Side-chain substitutions in a nanobody designed against a CopG family regulator

The target is a CopG family transcriptional regulator from Cytophagales, or possibly one domain of it: MNNSNEISNLDFPVGRVIRAALEDLSEEHWKFILGTMTMDEFISHRVDIYLEVLETAMHNGYDEAGAKEIALKECLAGISEADE

The starting binder is a nanobody of 125 residues: QVQLVESGGGSVQAGGSLRLSCAASGNTSSIRVMGWFRQGPGKEREGVASITTIRGRAYYTDSVKGRFTISQDNAKNTIYLQMNSLKPEDTAMYFCAGTTRYPLNPLYVDEYDYWGRGTQVTVSS

Folding the sequences together gives this model.
Amino acid sequence: MNNSNEISNLDFPVGRVIRAALEDLSEEHWKFILGTMTMDEFISHRVDIYLEVLETAMHNGYDEAGAKEIALKECLAGISEADE
Amino acid sequence: QVQLVESGGGSVQAGGSLRLSCAASGNTSSIRVMGWFRQGPGKEREGVASITTIRGRAYYTDSVKGRFTISQDNAKNTIYLQMNSLKPEDTAMYFCAGTTRYPLNPLYVDEYDYWGRGTQVTVSS
Repeated sequence: MNNSNEISNLDFPVGRVIRAALEDLSEEHWKFILGTMTMDEFISHRVDIYLEVLETAMHNGYDEAGAKEIALKECLAGISEADE
Repeated sequence: QVQLVESGGGSVQAGGSLRLSCAASGNTSSIRVMGWFRQGPGKEREGVASITTIRGRAYYTDSVKGRFTISQDNAKNTIYLQMNSLKPEDTAMYFCAGTTRYPLNPLYVDEYDYWGRGTQVTVSS
């Protein structure tokens, strides 16, 4: 397993979902979202959010499926919501 | 309600160092990310560095990478900004900020709900 949070986080399946969501946006849009972060830094940030929300939800009594749904929604907030 | 109080600002010569502190009080257990922002003369407020309170992940704007270090002491509900190799361009009012949400971008001003009053940093050439 990778020895840093950034590398380890990029291997999580949710990291691929986050990347795909970013790549579905226009270049102008995802560059604005990233700001000065690299793509890998940003994805790692969102994976950390996913993991934290997942742990908190399960601690609060959600089953695994429910906790994953909440964590996925949170880590994709602002990315996968397409503008009309 | 959360209150944030900055300290440690001042005047230094270019190349010098300063360490800023921000003490949080109130309902601090709900804060997920804290950070430092700055506003120079005639400029918009911009993100400098931020840190997640639980996992401790730090983020930096490009112009300060390698020179500034954000850190936290959760026992004291305090974050720090160690500023080394200071440049005149770093002159600004520095603000501490916090949020109870998970920001899309941890360096964006609009993501933060709680703000301190700021501390002035002046770097002379």

Residues are numbered sequentially along each chain, without an antibody numbering scheme. All structures here are computed, and each effect on binding is a judgment drawn from the modelled interface, not a measurement.

The site centers on a helical stretch of the target that presents Glu41, Ser44, His45, Asp48 and Glu52, a polar and largely acidic surface. Nearby are the nonpolar Phe32, Ile33 and Leu34, followed by a loop. The nanobody's CDR2 loop meets the acidic surface through Ile54, Arg55, Arg57 and Tyr59, while its CDR3 loop, from Tyr102 to Tyr108, spans both regions. Each step alters the best design so far, called the parent.

1. The substitution Y108S removes a CDR3 ring that lies against target Phe32 and Gly35, along with the hydroxyl it holds within hydrogen-bonding reach of their backbone. The variant is predicted to bind worse, and the parent is kept. No reliable bound arrangement emerges, so the cause is uncertain, although serine may simply be too short to reach this patch.

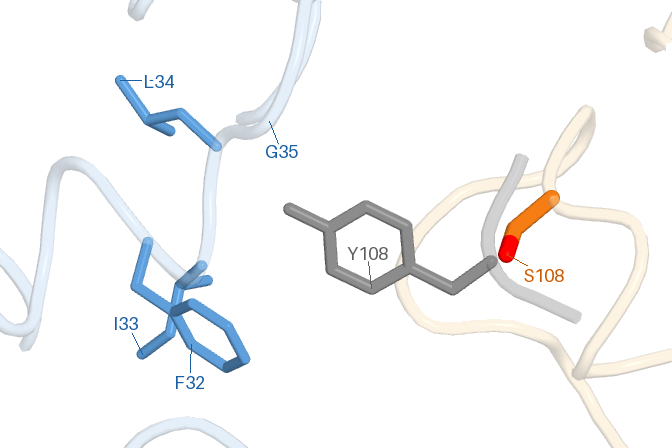
Y108S beside target Phe32, Ile33, Leu34 and Gly35, with the old side chain gray, the new one orange and target residues blue. The close-ups each come from a single predicted structure, whose polar contacts are dashed; a bond that most other predictions lack is treated as absent in the text.

2. In I54V+Y108N, binder Ile54, which touches target Glu52, is shortened, and Tyr108, on target Phe32 and Gly35, becomes an amide. Predicted affinity is about the same, so neither substitution is kept. Val54 touches Glu52 and Glu55 and forms a backbone hydrogen bond to Glu52. Asn108 finds no lasting partner, and binder Arg57 loses its bond to target Ser44. Gains and losses may cancel, but their effects cannot be separated.

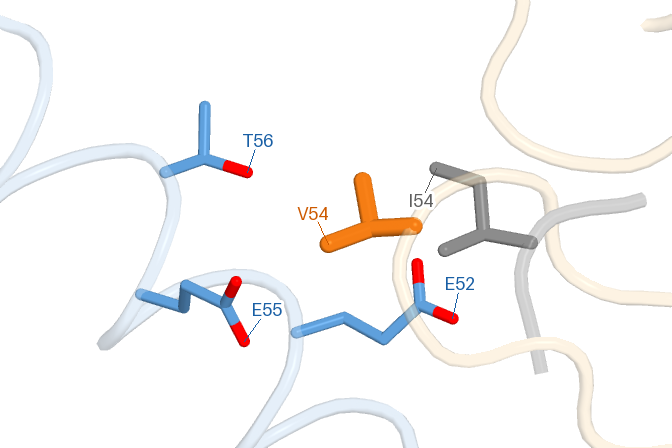
I54V with target Glu52, Glu55 and Thr56.

3. Y108F keeps the ring on target Phe32 and Gly35 but deletes the hydroxyl that bonds to their backbone. Predicted affinity is much higher, and this design becomes the parent. Phe108 still rests on both residues and now also meets target Ile33. A wholly nonpolar ring probably settles into this hydrophobic patch well enough to outweigh the lost hydrogen bonds.

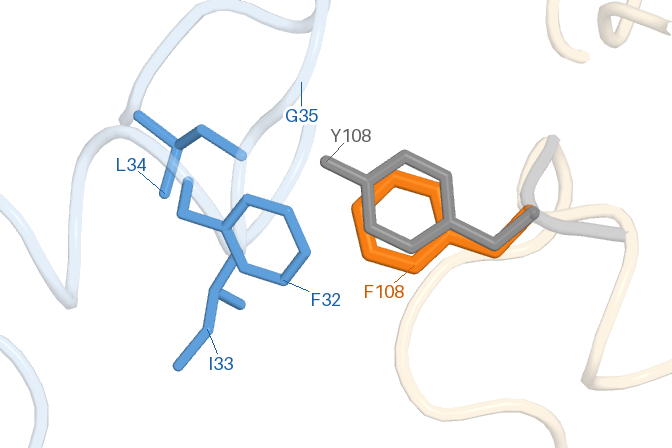
Y108F with target Phe32, Ile33, Leu34 and Gly35.

4. P106I replaces a CDR3 proline that lies against target Met37 and His45. The substitution is predicted to be harmless but offers no gain, and proline stays. Ile106 touches His45 and makes a backbone hydrogen bond to it, while binder Pro103 loses its own. Binder Thr52 also gains a bond to target Glu52, and Tyr59 one to the backbone of target Ser44. These new contacts may offset those given up.

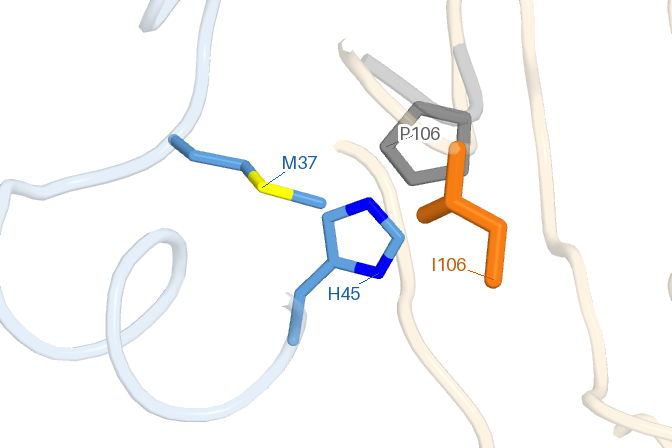
P106I with target Met37 and His45.

5. F108L exchanges the ring covering target Phe32, Ile33 and Gly35 for a branched aliphatic group. The result is expected to be a much weaker binder and is set aside. The nanobody can no longer be placed on the target with confidence. Since leucine is also nonpolar, the patch seems to require the size or flatness of the ring as well.

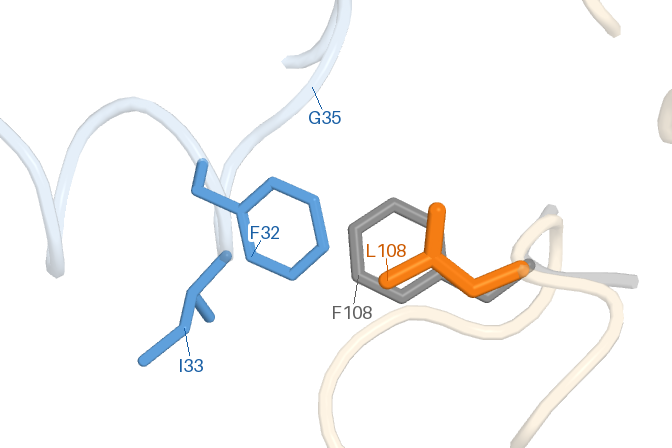
F108L with target Phe32, Ile33 and Gly35.

6. Binder Asn105 hydrogen-bonds to the backbone of target Ile33 and Leu34, and N105V makes this position nonpolar. The substitution is predicted to destabilize the complex severely, so Asn105 remains. There is no dependable structure to inspect. Backbone groups at the end of a helix often need hydrogen-bond partners, however, and a valine side chain cannot serve as one.

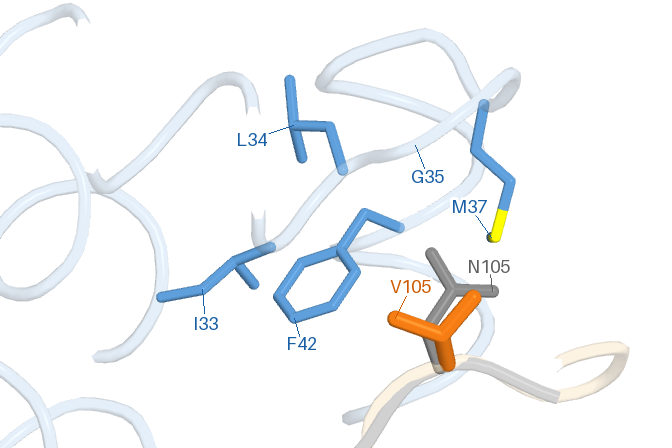
N105V with target Ile33, Leu34, Gly35, Met37 and Phe42.

7. P106N puts a polar amide where proline meets target Met37 and His45. Predicted affinity is lower, and the parent stands. Asn106 makes no persistent contact, binder Pro103 loses its backbone bond to His45, and Phe108 parts from target Ile33. The spread of these losses suggests that position 106 helps set the shape of the surrounding loop.

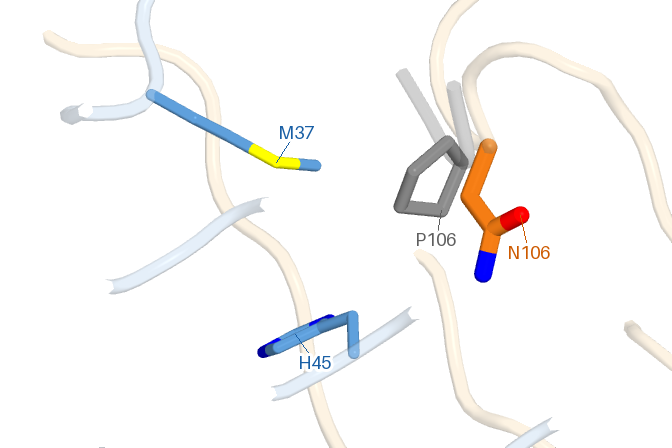
P106N with target Met37 and His45.

8. F108H offers target Phe32, Ile33 and Gly35 a smaller, more polar ring in place of phenylalanine. This variant is predicted to bind far worse and is dropped. His108 only grazes Phe32. Aromatic character alone is apparently insufficient, perhaps because histidine covers less surface and is more costly to withdraw from water.

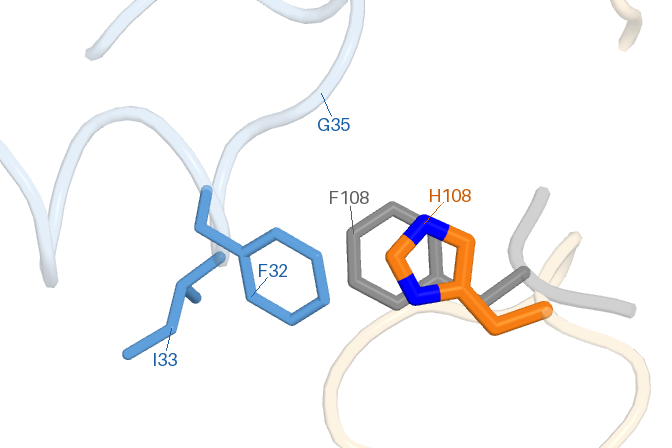
F108H with target Phe32, Ile33 and Gly35.

9. With P106L, leucine takes the place of the proline on target Met37 and His45. The substitution is predicted to be very harmful and is not retained. Leu106 makes only glancing contact with target His45 and Ile49, and binder Pro103 again loses its bond to His45. Unlike its isomer isoleucine, leucine supplies no replacement bond. Branching next to the backbone may let isoleucine mimic some of proline's stiffness, which leucine and asparagine do less well.

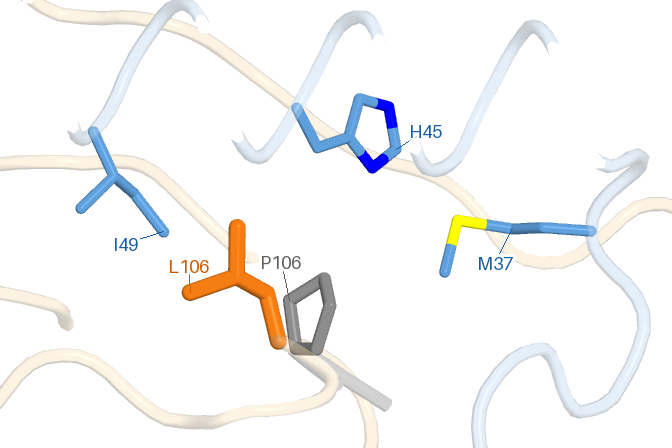
P106L with target Met37, His45 and Ile49.

10. Y102L+F108R replaces two CDR3 rings. Tyr102 lies across target Ile49, Glu52, Val53 and Glu74 and hydrogen-bonds to Glu52, while Phe108 covers target Phe32, Ile33 and Gly35. Predicted affinity is far lower, leaving the parent in place. The modelled complex is too uncertain to yield contacts. A charge on the nonpolar patch is a plausible cause, but the loss cannot be assigned to either substitution alone.

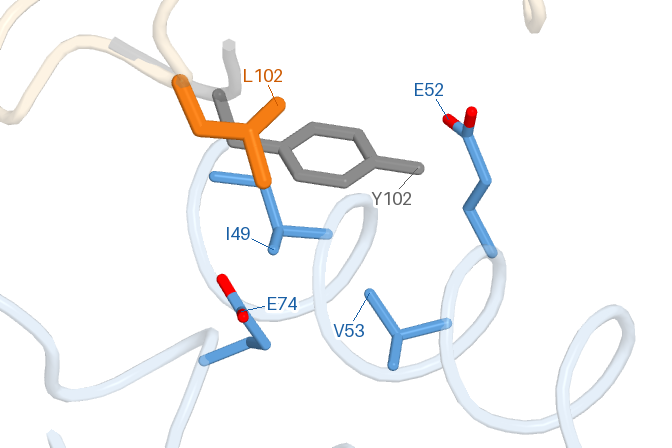
Y102L with target Ile49, Glu52, Val53 and Glu74.

11. N105L swaps the amide bonded to the backbone of target Ile33 and Leu34 for a hydrocarbon of similar shape. A much weaker binder is expected, and asparagine is kept. No well-defined complex is obtained. Because leucine roughly preserves the outline of asparagine, the missing hydrogen bonds are the likelier explanation, as with valine.

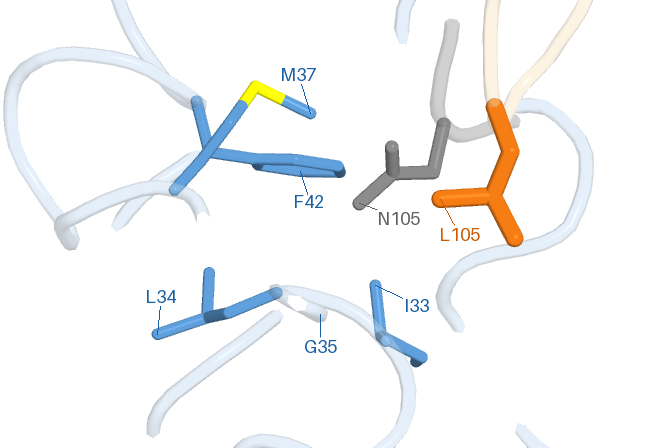
N105L with target Ile33, Leu34, Gly35, Met37 and Phe42.

12. Y102W enlarges the residue that contacts target Ile49, Glu52, Val53 and Glu74 and hydrogen-bonds to Glu52. The variant is predicted to bind worse, so Tyr102 stays. Trp102 loses Val53 and the hydrogen bond but keeps the other partners, and binder Arg57 gains a bond to target Asn9. The bulkier indole probably fits this surface less closely.

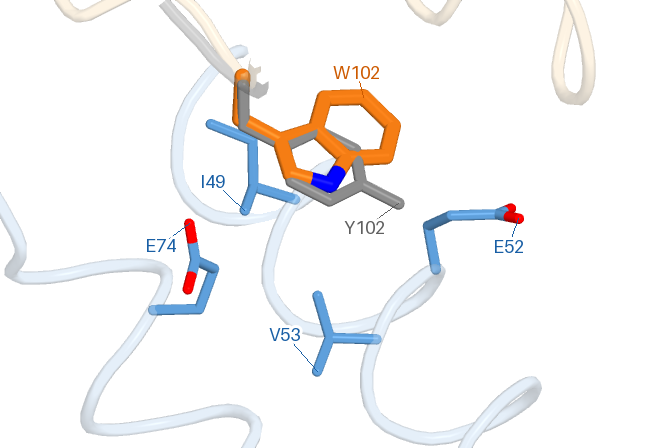
Y102W with target Ile49, Glu52, Val53 and Glu74.

13. N105F introduces a large ring where asparagine bonds to the backbone of target Ile33 and Leu34. It is predicted to destabilize the complex greatly and is discarded. Once more the binding geometry is unresolved. Small, medium and large nonpolar side chains fare alike here, which points to a need for hydrogen bonding that added surface cannot meet.

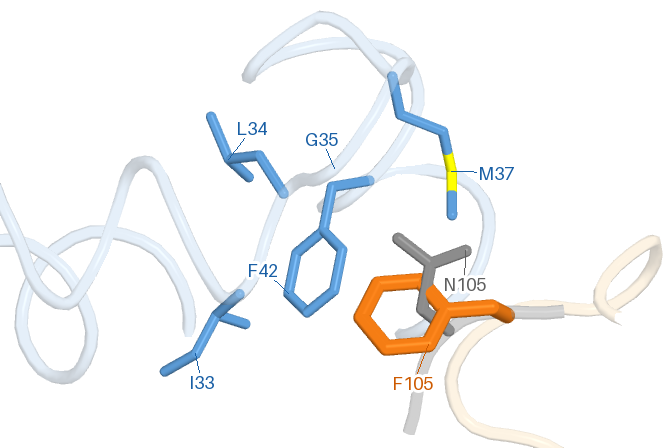
N105F with target Ile33, Leu34, Gly35, Met37 and Phe42.

14. In CDR2, I54S replaces the hydrocarbon resting on target Glu52 with a small hydroxyl-bearing side chain. The substitution is predicted to be helpful and joins Y108F in the parent. Ser54 hydrogen-bonds to Glu52, while binder Tyr102 gives up its bond to that residue. Binder Arg57 and Asp62 gain contact with target Asn5 and Thr36, respectively. A hydrogen-bond donor probably suits the glutamate better than a nonpolar neighbor does.

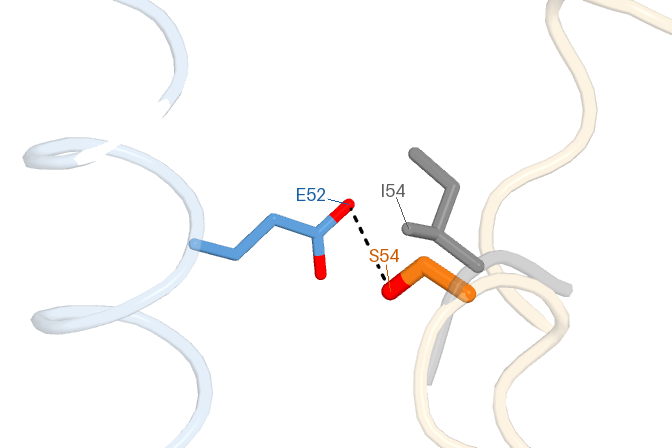
I54S with target Glu52.

15. S54N+F108I alters both the serine bonded to target Glu52 and the ring that now sits on target Phe32 and Ile33. The pair is predicted to be very harmful, and the parent is unchanged. Asn54 still bonds to Glu52, whereas Ile108 scarcely reaches its patch. Binder Leu104 gains target Phe42, but the contacts just acquired by Arg57 and Asp62 disappear. Loss of the ring is the likelier cause, given step 5, although it is not isolated here.

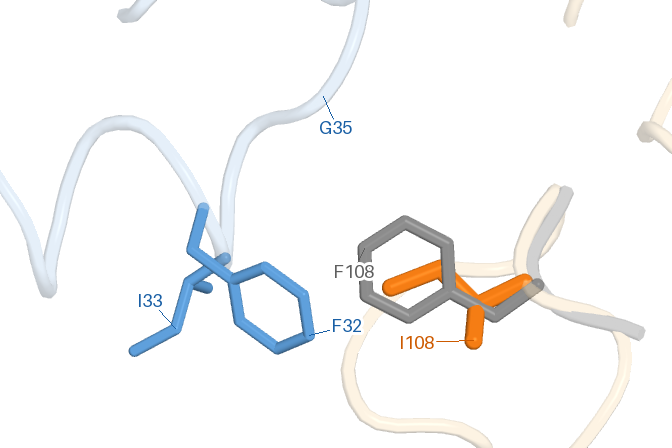
F108I with target Phe32, Ile33 and Gly35.

16. T52S+T53R changes two CDR2 threonines, neither of which has a consistent contact with the target. Predicted affinity is higher, and both substitutions pass into the parent. Binder Ser52 and Arg53 likewise lack steady partners, and Arg57 loses touch with target Asn5, so the contacts do not explain the gain. Added positive charge near an acidic surface or a shift in the loop is possible, and neither substitution can be credited alone.

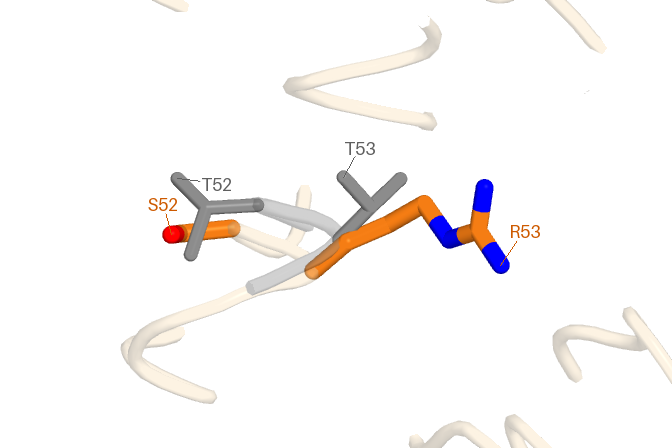
T52S+T53R, with no target residue close enough to be drawn.

17. Binder Pro103 leans on target His45 and makes backbone hydrogen bonds to His45 and Arg46, and P103T replaces it with threonine. Predicted affinity is essentially unchanged, so proline remains. Thr103 keeps both backbone bonds and adds a side-chain bond to His45, while binder Leu104 loses its backbone bonds to the same two residues. The exchange appears roughly even.

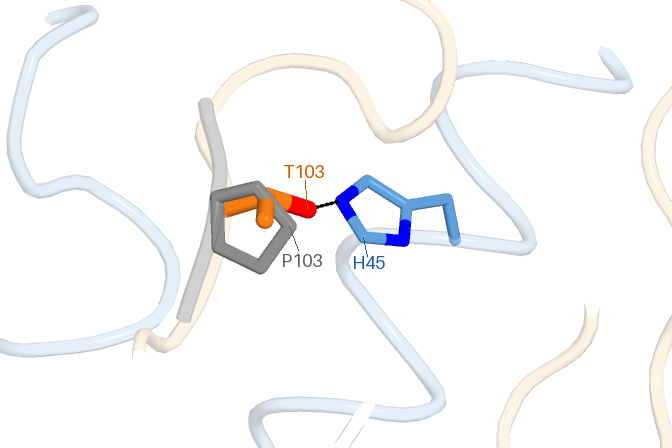
P103T with target His45.

18. R55W replaces an arginine that, in this parent, lies along target Asp48 and Leu51 and forms a salt bridge with target Glu55. The variant is expected to be a weaker binder and is not carried forward. Trp55 still touches Asp48 and Leu51 and bonds to the Asp48 backbone, but the salt bridge is gone. Losing a positive charge among acidic residues probably costs more than the new bond returns.

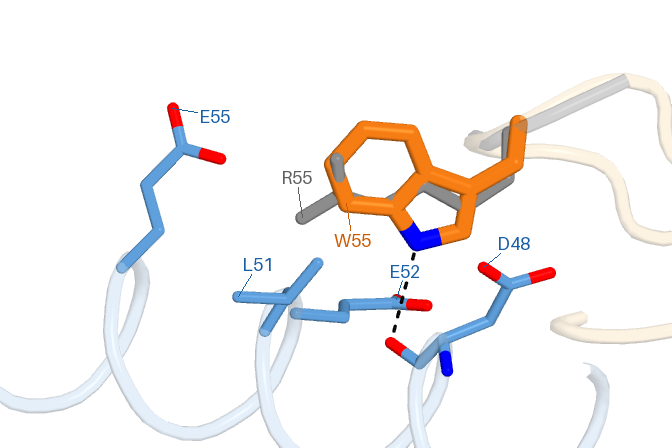
R55W with target Asp48, Leu51, Glu52 and Glu55.

19. R55K puts a shorter basic side chain in place of the arginine that meets target Asp48, Leu51 and Glu55. It is predicted to be harmless, without improving on the parent, and Arg55 stays. Lys55 touches only Asp48. Since lysine and tryptophan both lose the salt bridge, their different outcomes suggest that positive charge matters more here than that particular pairing.

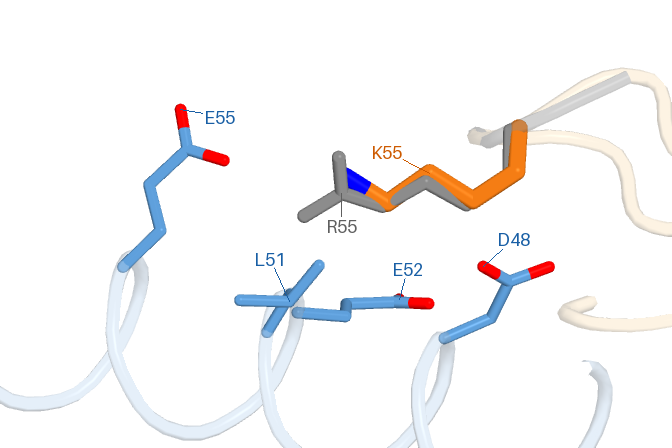
R55K with target Asp48, Leu51, Glu52 and Glu55.

The best design is the parent from step 16, carrying T52S+T53R+I54S+Y108F. Its interface is modelled with confidence, and it is predicted to bind far better than the starting nanobody. Its sequence is: QVQLVESGGGSVQAGGSLRLSCAASGNTSSIRVMGWFRQGPGKEREGVASISRSRGRAYYTDSVKGRFTISQDNAKNTIYLQMNSLKPEDTAMYFCAGTTRYPLNPLFVDEYDYWGRGTQVTVSS

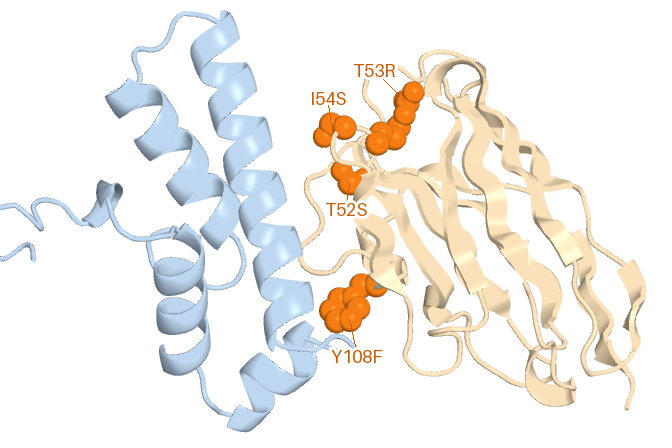
The final complex, with the target pale blue, the binder pale orange and the side chains that differ from the start as orange spheres.

Against this target, the predictions favor a binder whose CDR3 matches the site closely in both shape and chemistry. Phenylalanine is preferred at position 108, over target Phe32 and Ile33, and asparagine at 105, where it bonds to the backbone of target Ile33 and Leu34. Tyrosine suits position 102, across target Ile49, Glu52, Val53 and Glu74. Around target His45, position 106 accepts proline or isoleucine, and position 103 proline or threonine. Binder Leu104, Arg57, Tyr59 and Lys65 also line the modelled interface, but their preferences are untested.

In CDR2, the predictions favor polar and basic side chains facing the target's acidic helix: serine at 54 for target Glu52, arginine or lysine at 55, and Ser52 with Arg53 as a pair. They disfavor small, polar or aliphatic replacements for Phe108, nonpolar side chains at 105, leucine or asparagine at 106, and tryptophan at either 102 or 55.